# An antibody Fv at the helical face of HigA

The target is the killer suppression protein HigA from Shewanella: MEISFSSKELRVICEQQCEADRQLGESVARVLRARLTDLFAVERYDDMPLGNVRIAFIDSEECITIDIKDGVVMCLISGHMNTPRTLAKTIDWAKVSRLKLVYIGTNL

The starting binder is an antibody Fv: VH: QVQLQESGAEVMKPGASVKISCKATGYNFILFFIEWVKQRPGHGLEWIGEILPIFNSTYYNEKFKGKATFTADTSSNTAYMQLSSLTSEDSAVYYCARGPFYFDYWGQGTTLTVSS VL: DIELTQSPATLSVTPGDSVSLSCRASQSVSNELHWYQQKSHESPRLLIKYATRLHSGIPSRFSGSGSGTDFTLSINSVETEDFGMYFCQQSYSDTFTFGGGTKLEIK

Backbone model:
């Protein structure tokens, strides 16, 4: 899948080892990078091999939540300009091929 | 078919450096960790560390910091491990393997002999 | 570092026997315990991942059990191609470690 970032800070944490290790610790940062490469490799969010991947609601917005380590999670929303939707107007995640990372942290 | 092909056996003198290669085929090289493992008779298997090519991120077992250095060439799908300041303790078989966490594909091993 | 202790060091068996190999961790590794086979002059081969998950292409006579500190690899009806070394490995800590191995040999 294609991944974008909601901020420069999130992009730097994902792409630069030194900054990720400083902010998250080496242990959590290492697992974050493993989750990111799994996301890059899969076609659909539910093909993820690890991370207890689930759809959740944060502030009434649908997001994909993925466990990293030690209670740290990552949350992603649809990265599409026109997000695919079902007849019930929920996100049709089966048709989503682009995600945007919006949060890394504890407690949602 | 996933395959990891290591460089050939090396005979080195104490104090030298050596660079072992691990060429990956049959999968997207940059998206998977390459793990490095040392095997000596009587010492079993020792994990040296890993590299993730897409981010050029490395992590080393503390025992091998200053001994081992990992690099990757994404244009040739090849990972490298350099061992510096060789001693007889460095004589072993060295494997590359595909990670992370568990190692599902392994290279054939590179035998290093440091003689003196 | 998390120490993994494998026992017994050597098992001598006849083909057709069923065996269990033990791996004990010095502290909990949750389910992050993996099993490998290494035959003479060969590279290791992944058998079991995450304590209980059979790796693709591995015969169903192999199985894994346990969690926390105590893990078991079981081979139901050992075949001649099963003789060799067996190693456990943990990925729970930041430094991955291997057990000392169990040699499975023909009686």
């Amino acid at each position: 899948m294609e991944i974008s970032f909601s901020s420069k800070e999130l992009r730097v944490i994902c792409e630069q080892q030194c900054e990720a290790d400083r902010q998250l610790g080496e242990s959590v940062a290492r697992v974050l990078r493993a989750r990111l490469t799994d996301l890059f490799a899969v076609e659909r969010y539910d093909d993820m091999p690890l991370g207890n991947v689930r759809i959740a609601f944060i502030d009434s917005e649908e997001c994909i939540t993925i466990d990293i380590k030690d209670g740290v999670v990552m949350c992603l929303i649809s990265g599409h300009m026109n997000t695919p939707r079902t007849l019930a107007k929920t996100i049709d995640w089966a048709k989503v091929s682009r995600l945007k990372l919006v949060y890394i942290g504890t407690n949602l | 078919q996933v395959q990891l092909q290591e460089s050939g056996a090396e005979v080195m003198k104490p104090g030298a450096s050596v660079k072992i290669s691990c060429k990956a085929t049959g999968y997207n090289f940059i998206l998977f960790f390459i793990e490095w493992v040392k095997q000596r008779p009587g010492h079993g298997l020792e994990w040296i560390g890993e590299i993730l090519p897409i981010f050029n991120s490395t992590y080393y077992n503390e025992k091998f910091k200053g001994k081992a250095t990992f690099t990757a060439d994404t244009s040739s799908n090849t990972a490298y491990m350099q061992l510096s300041s060789l001693t007889s303790e460095d004589s072993a078989v060295y494997y590359c393997a595909r990670g992370p966490f568990y190692f599902d594909y392994w290279g054939q091993g590179t035998t290093l002999t440091v003689s003196s | 570092d998390i120490e993994l202790t494998q026992s017994p060091a050597t098992l001598s068996v006849t083909p057709g026997d069923s065996v269990s190999l033990s791996c004990r961790a010095s502290q909990s590794v949750s389910n992050e315990l993996h099993w490998y086979q290494q035959k003479s002059h060969e590279s290791p081969r992944l058998l079991i991942k995450y304590a209980t998950r059979l790796h693709s292409g591995i015969p169903s006579r192999f199985s894994g059990s346990g969690s926390g500190t105590d893990f078991t690899l079981s081979i139901n009806s050992v075949e001649t191609e099963d003789f060799g070394m067996y190693f456990c490995q943990q990925s729970y800590s930041d430094t991955f470690t291997f057990g000392g191995g169990t040699k499975l040999e023909i009686k």

The site is mostly helical. On the target, Gln17, Glu26, Arg30 and Arg33 offer polar and charged partners, while Ala34, Phe40 and a loop bearing Pro49 and Leu50 offer nonpolar surface. Lys69 sits on a strand.

Nothing is measured in a lab: every structure and outcome here is a computer prediction. Each mutant is built from, and compared with, the best design so far, called the parent sequence. Numbering runs sequentially along each chain rather than following an antibody scheme.

## The heavy-chain loops

Mutant 1. Does heavy-chain Ser57→Thr + Tyr59→Glu leave the Fv binding better or worse than the parent sequence?

Result: Far worse, by prediction. In CDR-H2, Thr57 still touches target Gln17 and Arg33 but loses serine's hydrogen bond to Arg33. Tyr59 lies against target Glu26 and Arg30, and its replacement puts a negative charge beside Glu26, probably causing repulsion. The salt bridge from light-chain Asp94 to target Lys69 also disappears.

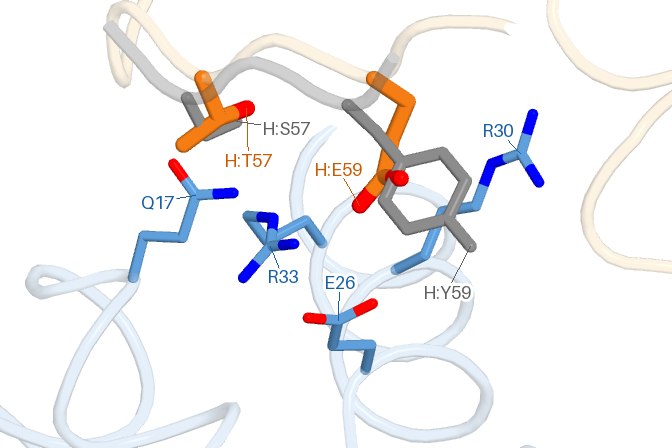
Heavy-chain Tyr59→Glu + Ser57→Thr near target Gln17, Glu26, Arg30 and Arg33, with old side chains gray, new ones orange and target residues blue. Throughout, dashed lines are the polar contacts of just the one model drawn; the discussion ignores those that don't recur across predictions.

Mutant 2. What does heavy-chain Leu31→Gln + Ile54→Leu + Phe101→Tyr do to binding?

Result: It enhances predicted binding, and this mutant becomes the parent sequence. In CDR-H3, Tyr101 keeps the ring's contacts with target Ala34 and Leu50 and adds a hydrogen bond to Arg35. Gln31 and Leu54 both still meet target Phe40, though position 31 loses Ala41. The new hydroxyl is a plausible contributor, but the three edits share the credit.

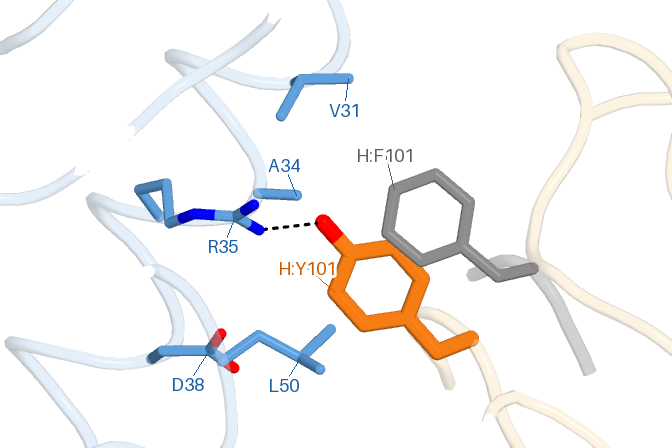
Heavy-chain Phe101→Tyr beside target Ala34, Arg35, Asp38 and Leu50.

Mutant 3. Which way does affinity move with heavy-chain Phe33→Ser + Tyr59→Leu + Tyr101→Phe?

Result: Steeply downward, in the prediction. In the parent sequence, Phe33 of CDR-H1 covers target Arg33, Ala34 and Thr37. The edits remove that ring, the ring at 59 and the hydroxyl at 101. The mutant cannot be placed reliably on the target, so its contacts are unknown.

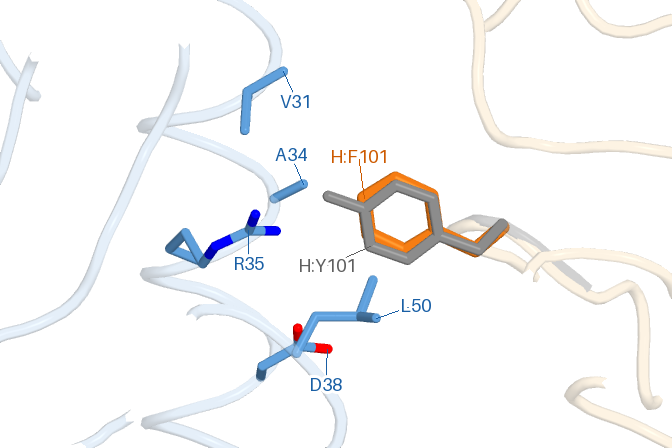
Heavy-chain Tyr101→Phe, laid onto the earlier design's pose, near target Ala34, Arg35, Asp38 and Leu50.

## Across the two chains

Mutant 4. Is heavy-chain Ser57→Gly + light-chain Asp94→Gly likely to gain or lose affinity?

Result: It is expected to lose a great deal. Asp94, in CDR-L3, hydrogen-bonds to target Ser27 and pairs with Lys69, while Ser57 rests on target Gln17 and Arg33. Glycine offers no side chain for either job and may loosen both loops. No dependable arrangement of the complex emerges.

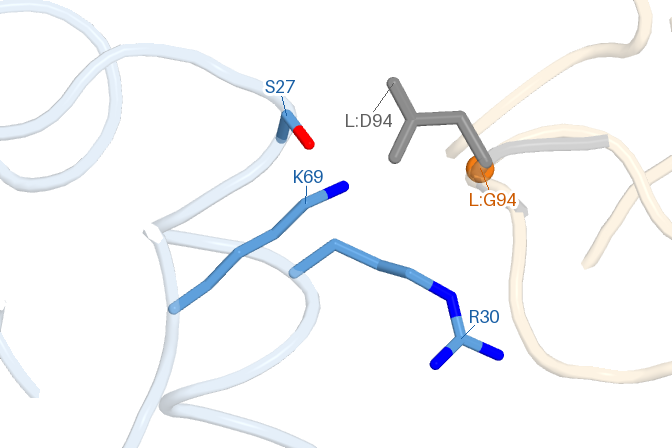
Light-chain Asp94→Gly near target Ser27, Arg30 and Lys69.

Mutant 5. Is heavy-chain Phe55→Ser + light-chain Glu32→Arg + light-chain Tyr50→Leu harmful or helpful?

Result: Very harmful to modelled binding, apparently. Phe55 spans target Cys14, Glu15 and Arg33, whereas serine reaches only Glu15. Arg32 still touches target Leu50 but brings a positive charge near target Arg35. The new light-chain leucine keeps tyrosine's contacts with target Pro49 and Leu50. Lost packing and charge repulsion are the likelier causes.

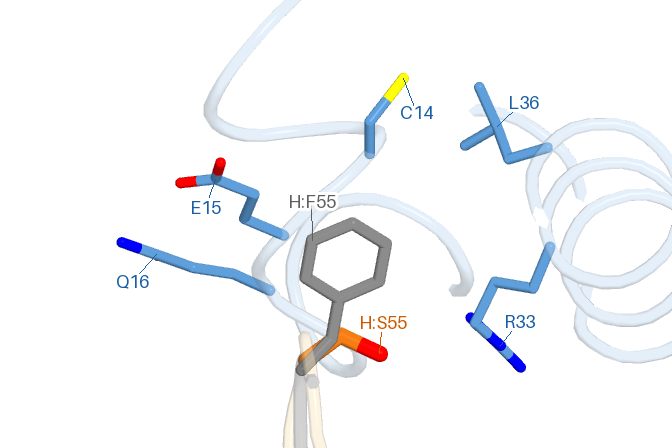
Heavy-chain Phe55→Ser near target Cys14, Glu15, Arg33 and Leu36.

## The light-chain loops

Mutant 6. Does light-chain Ser93→Gly + Phe96→Leu bind better or worse than the parent sequence?

Result: Better, by prediction, and both edits carry forward. Position 93 only grazes target Arg30 before and after, and Leu96 has less contact with it than the phenylalanine does. Elsewhere, heavy-chain Tyr101 gains contact with target Asp38. A smaller CDR-L3 may let the Fv settle differently, but the local contacts do not explain the gain.

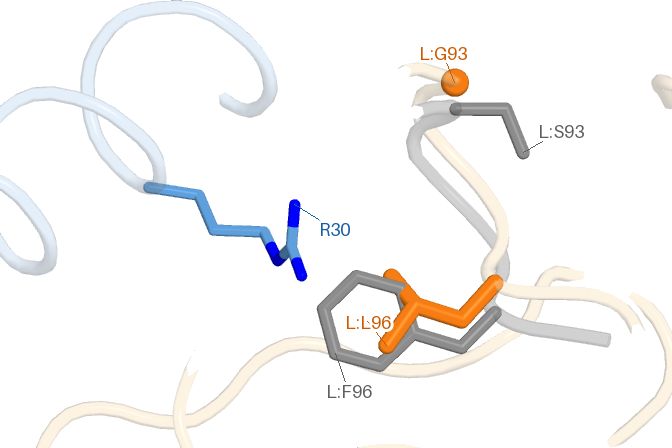
Light-chain Phe96→Leu + Ser93→Gly beside target Arg30.

Mutant 7. What does light-chain Tyr50→Leu alone do to binding?

Result: It enhances computed binding and joins the parent sequence. This CDR-L2 position touches target Pro49 and Leu50 with either side chain, and light-chain Tyr92 gains a backbone hydrogen bond with target Lys69. A compact aliphatic group may suit the nonpolar loop better. The loss in mutant 5 therefore probably comes from its other edits.

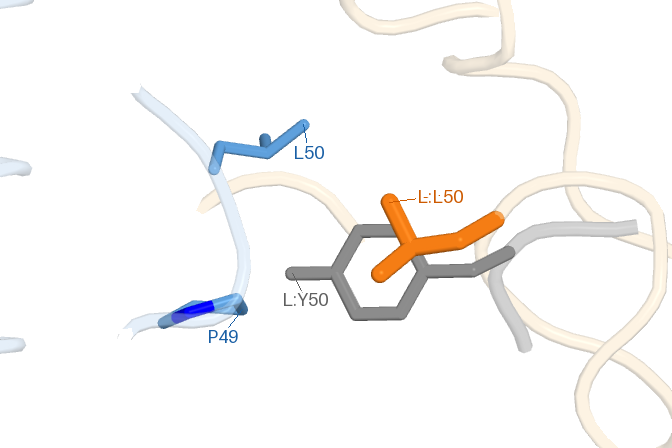
Light-chain Tyr50→Leu against target Pro49 and Leu50.

## CDR-H3, CDR-H2 and their partners

Mutant 8. Which way does affinity move with heavy-chain Tyr101→Phe + light-chain Leu50→Tyr?

Result: Far downward, as modelled. In the current parent sequence, Tyr101 hydrogen-bonds to both target Arg35 and Asp38. Phenylalanine makes neither bond, keeping only the packing on target Ala34 and Leu50. Light-chain Tyr50 also misses target Pro49, so both reversions may contribute.

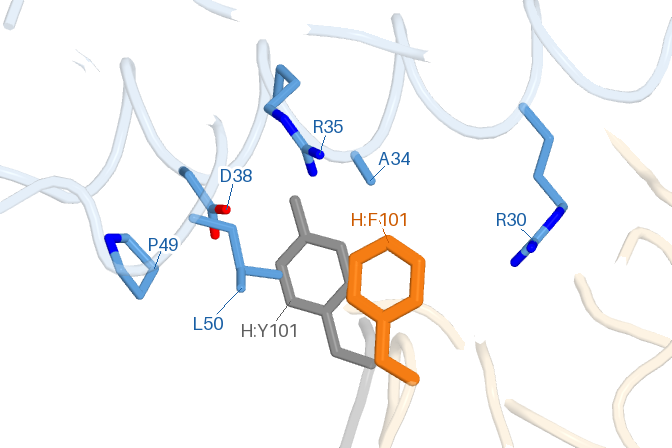
Heavy-chain Tyr101→Phe near target Ala34, Arg35, Asp38 and Leu50.

Mutant 9. Is heavy-chain Ser57→Ala + light-chain Asp94→Gln likely to gain or lose affinity?

Result: A large loss is predicted. Ala57 keeps its packing but has no hydroxyl to bond with target Arg33. Neutral Gln94 trades target Ser27 and the Lys69 salt bridge for a hydrogen bond to Glu26. A salt bridge between heavy-chain Lys65 and that same glutamate also vanishes.

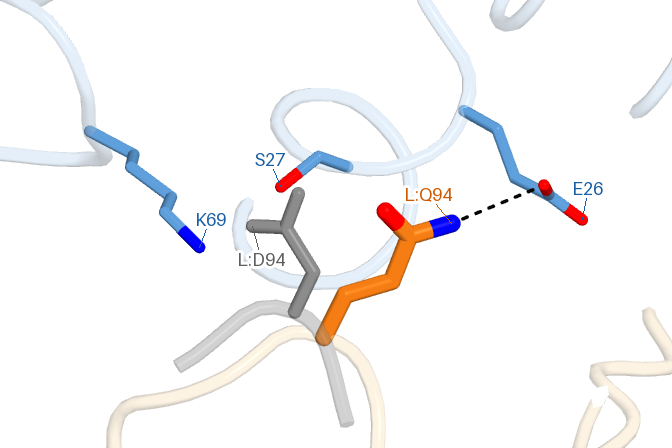
Light-chain Asp94→Gln among target Glu26, Ser27 and Lys69.

Mutant 10. Is heavy-chain Gln31→Leu + Tyr101→Phe harmful or helpful?

Result: Harmful, the prediction suggests. Leu31 sits against target Phe40, which glutamine only brushes, but Phe101 again gives up the hydrogen bonds to target Arg35 and Asp38. Heavy-chain Phe33 also loses target Thr37. The added nonpolar contact apparently fails to compensate.

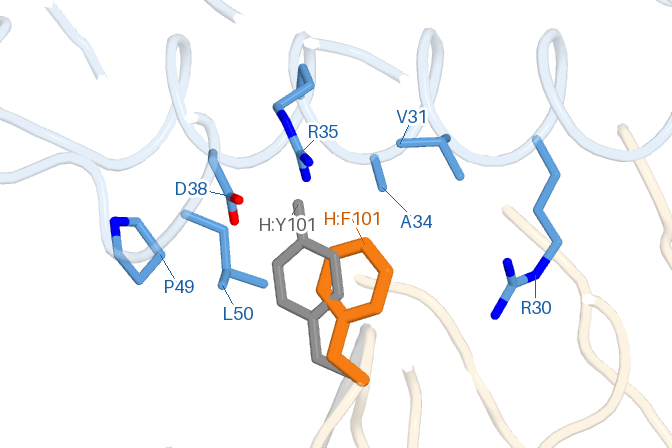
Heavy-chain Tyr101→Phe with target Ala34, Arg35, Asp38 and Leu50 nearby.

Mutant 11. Does heavy-chain Leu52→Glu + Thr58→Val + Tyr102→Asn leave binding better or worse?

Result: Worse, as computed. Leu52 lies on target Arg33 and Thr37, while glutamate scarcely reaches Thr37 and forms no salt bridge with the arginine. Heavy-chain Phe55 loses its packing on Arg33, and Ser57 its hydrogen bond. Val58 keeps the backbone bond to target Gln17, and Asn102 loses only a faint contact with Pro49. Weaker packing around Arg33 seems the likeliest cause.

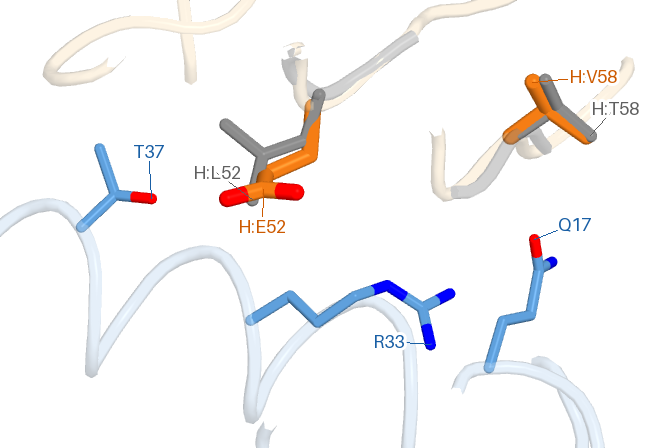
Heavy-chain Leu52→Glu + Thr58→Val near target Gln17, Arg33 and Thr37.

Mutant 12. What does heavy-chain Phe55→Leu + heavy-chain Tyr101→Phe + light-chain Asp94→Glu do to binding?

Result: It greatly impairs predicted binding. Leu55 preserves the contacts with target Glu15 and Arg33, but Phe101 lacks tyrosine's hydrogen bonds. Glu94 keeps the negative charge yet loses both the hydrogen bond to target Ser27 and the salt bridge to Lys69, suggesting that length matters here as well as charge.

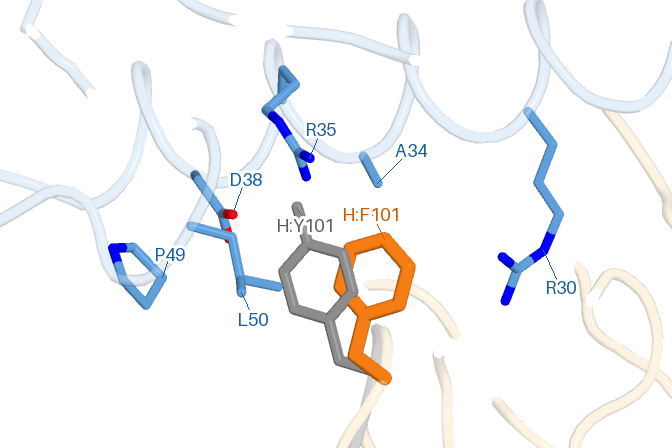
Heavy-chain Tyr101→Phe beside target Ala34, Arg35, Asp38 and Leu50.

## Around target Gln17, Arg30 and Arg33

Mutant 13. Which way does affinity move with heavy-chain Ser57→Arg + light-chain Leu96→Val?

Result: Sharply downward, by prediction. Arg57 forms salt bridges with target Asp21 and Glu26, but replaces the hydrogen bond to Arg33 with a nearby like charge. Heavy-chain Thr58 loses its backbone bond to target Gln17. Val96, like leucine, only skims target Arg30.

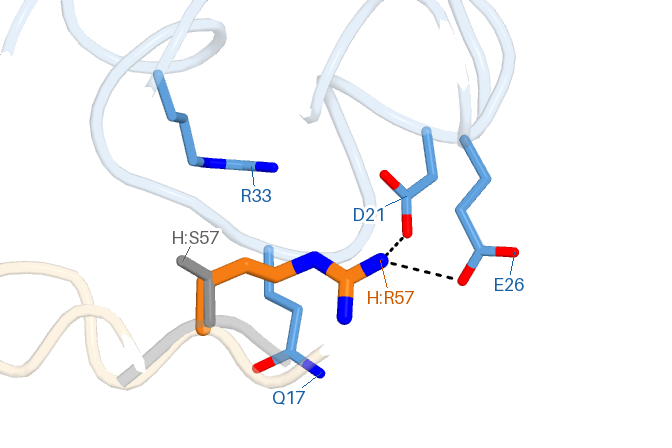
Heavy-chain Ser57→Arg among target Gln17, Asp21, Glu26 and Arg33.

Mutant 14. Is heavy-chain Ser57→Asn likely to gain or lose affinity?

Result: It is expected to lose affinity. Asparagine still touches target Gln17 and Arg33 but does not reproduce serine's hydrogen bond. Heavy-chain Leu52 and Phe55 both lose contact with Arg33, so even a modestly larger polar group seems to disturb the cluster.

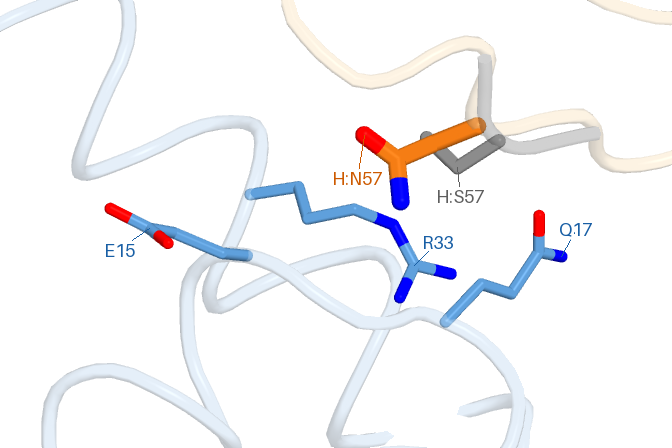
Heavy-chain Ser57→Asn near target Glu15, Gln17 and Arg33.

Mutant 15. Is heavy-chain Ser57→Arg alone harmful or helpful?

Result: Very harmful, according to the model, so this edit is enough to account for mutant 13. Arginine pairs with target Asp21 but again sits near positive Arg33, and the neighbouring backbone bond to Gln17 is lost. The new salt bridge appears not to repay the extra bulk and repulsion.

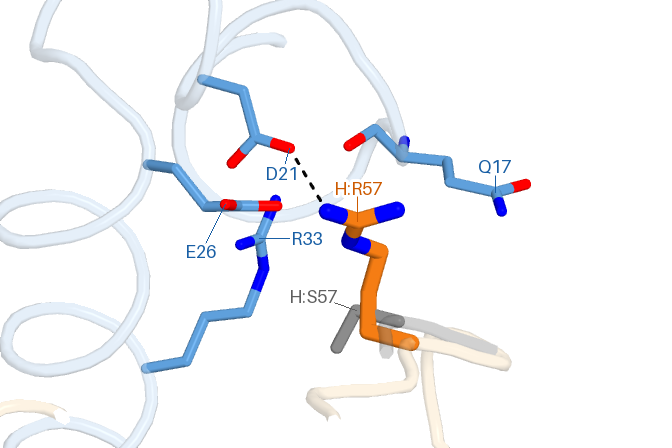
Heavy-chain Ser57→Arg beside target Gln17, Asp21, Glu26 and Arg33.

Mutant 16. Does heavy-chain Phe33→Tyr leave binding better or worse?

Result: Worse, in the prediction. Tyrosine keeps target Arg33 and Thr37 but loses Ala34, and heavy-chain Leu52 comes away from both Arg33 and Thr37. Unlike the hydroxyl at heavy-chain 101, this one finds no hydrogen-bond partner on the target and probably crowds its neighbours.

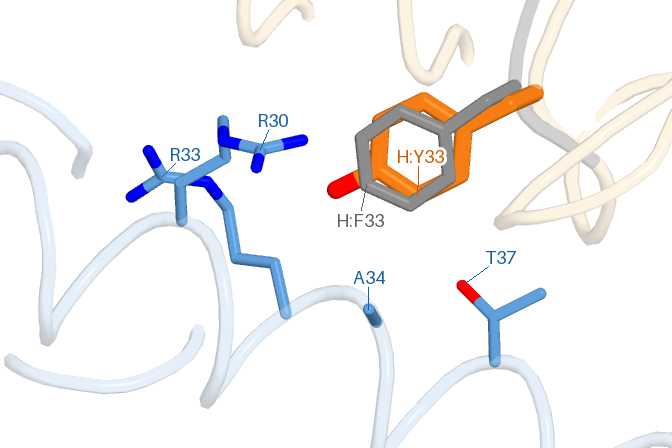
Heavy-chain Phe33→Tyr near target Arg30, Arg33, Ala34 and Thr37.

Mutant 17. What does heavy-chain Thr58→Ser + light-chain Leu96→Phe do to binding?

Result: It leaves predicted binding about unchanged, and the parent sequence stays. Ser58 retains the backbone bond to target Gln17, and Phe96 regains packing on target Arg30. That gain may be offset in the heavy chain, where Glu50 loses its salt bridge to Arg30 and Ser57 its hydrogen bond to Arg33.

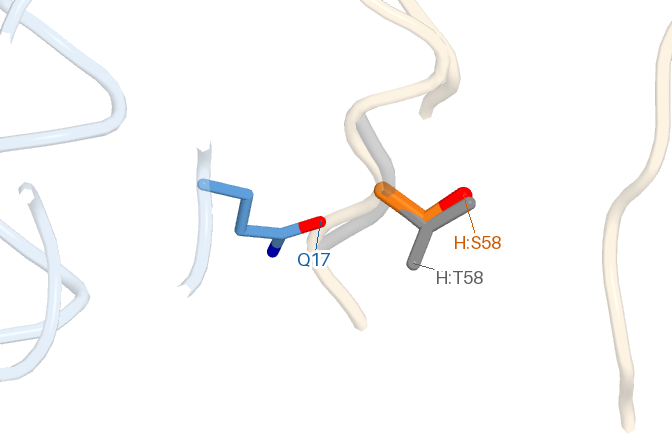
Heavy-chain Thr58→Ser beside target Gln17.

## What HigA wants from a binder

The best design is mutant 7, predicted to bind far better than the start, with a confidently modelled interface. It carries heavy-chain Leu31→Gln + Ile54→Leu + Phe101→Tyr and light-chain Tyr50→Leu + Ser93→Gly + Phe96→Leu.

Its sequence is: VH: QVQLQESGAEVMKPGASVKISCKATGYNFIQFFIEWVKQRPGHGLEWIGEILPLFNSTYYNEKFKGKATFTADTSSNTAYMQLSSLTSEDSAVYYCARGPYYFDYWGQGTTLTVSS VL: DIELTQSPATLSVTPGDSVSLSCRASQSVSNELHWYQQKSHESPRLLIKLATRLHSGIPSRFSGSGSGTDFTLSINSVETEDFGMYFCQQSYGDTLTFGGGTKLEIK

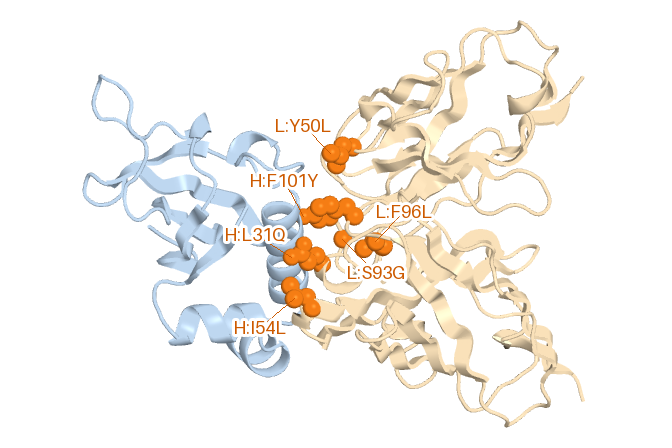
The whole final complex, with the target pale blue, the binder pale orange and side chains that differ from the start as orange spheres.

In the heavy chain, the predictions favor a close fit around target Arg33: an unsubstituted ring at Phe33, nonpolar packing from Leu52 and Phe55, and a small hydroxyl side chain at Ser57, where every replacement tried belongs to a poorer mutant. Tyr59 and Glu50 meet target Arg30. Tyr101 offers a ring for target Ala34 and Leu50 and a hydroxyl for Arg35 and Asp38, though it is never edited alone. Position 58 bonds through its backbone and looks more tolerant.

In the light chain, they favor leucine over tyrosine at 50, against the target's nonpolar loop. They also favor the short acid Asp94 between target Ser27 and Lys69, although that evidence comes from combined edits.

The predictions argue against extra bulk at heavy-chain 57, hydroxyls without partners, stripping rings from the helical face, and like charges beside target Glu26, Arg33 or Arg35.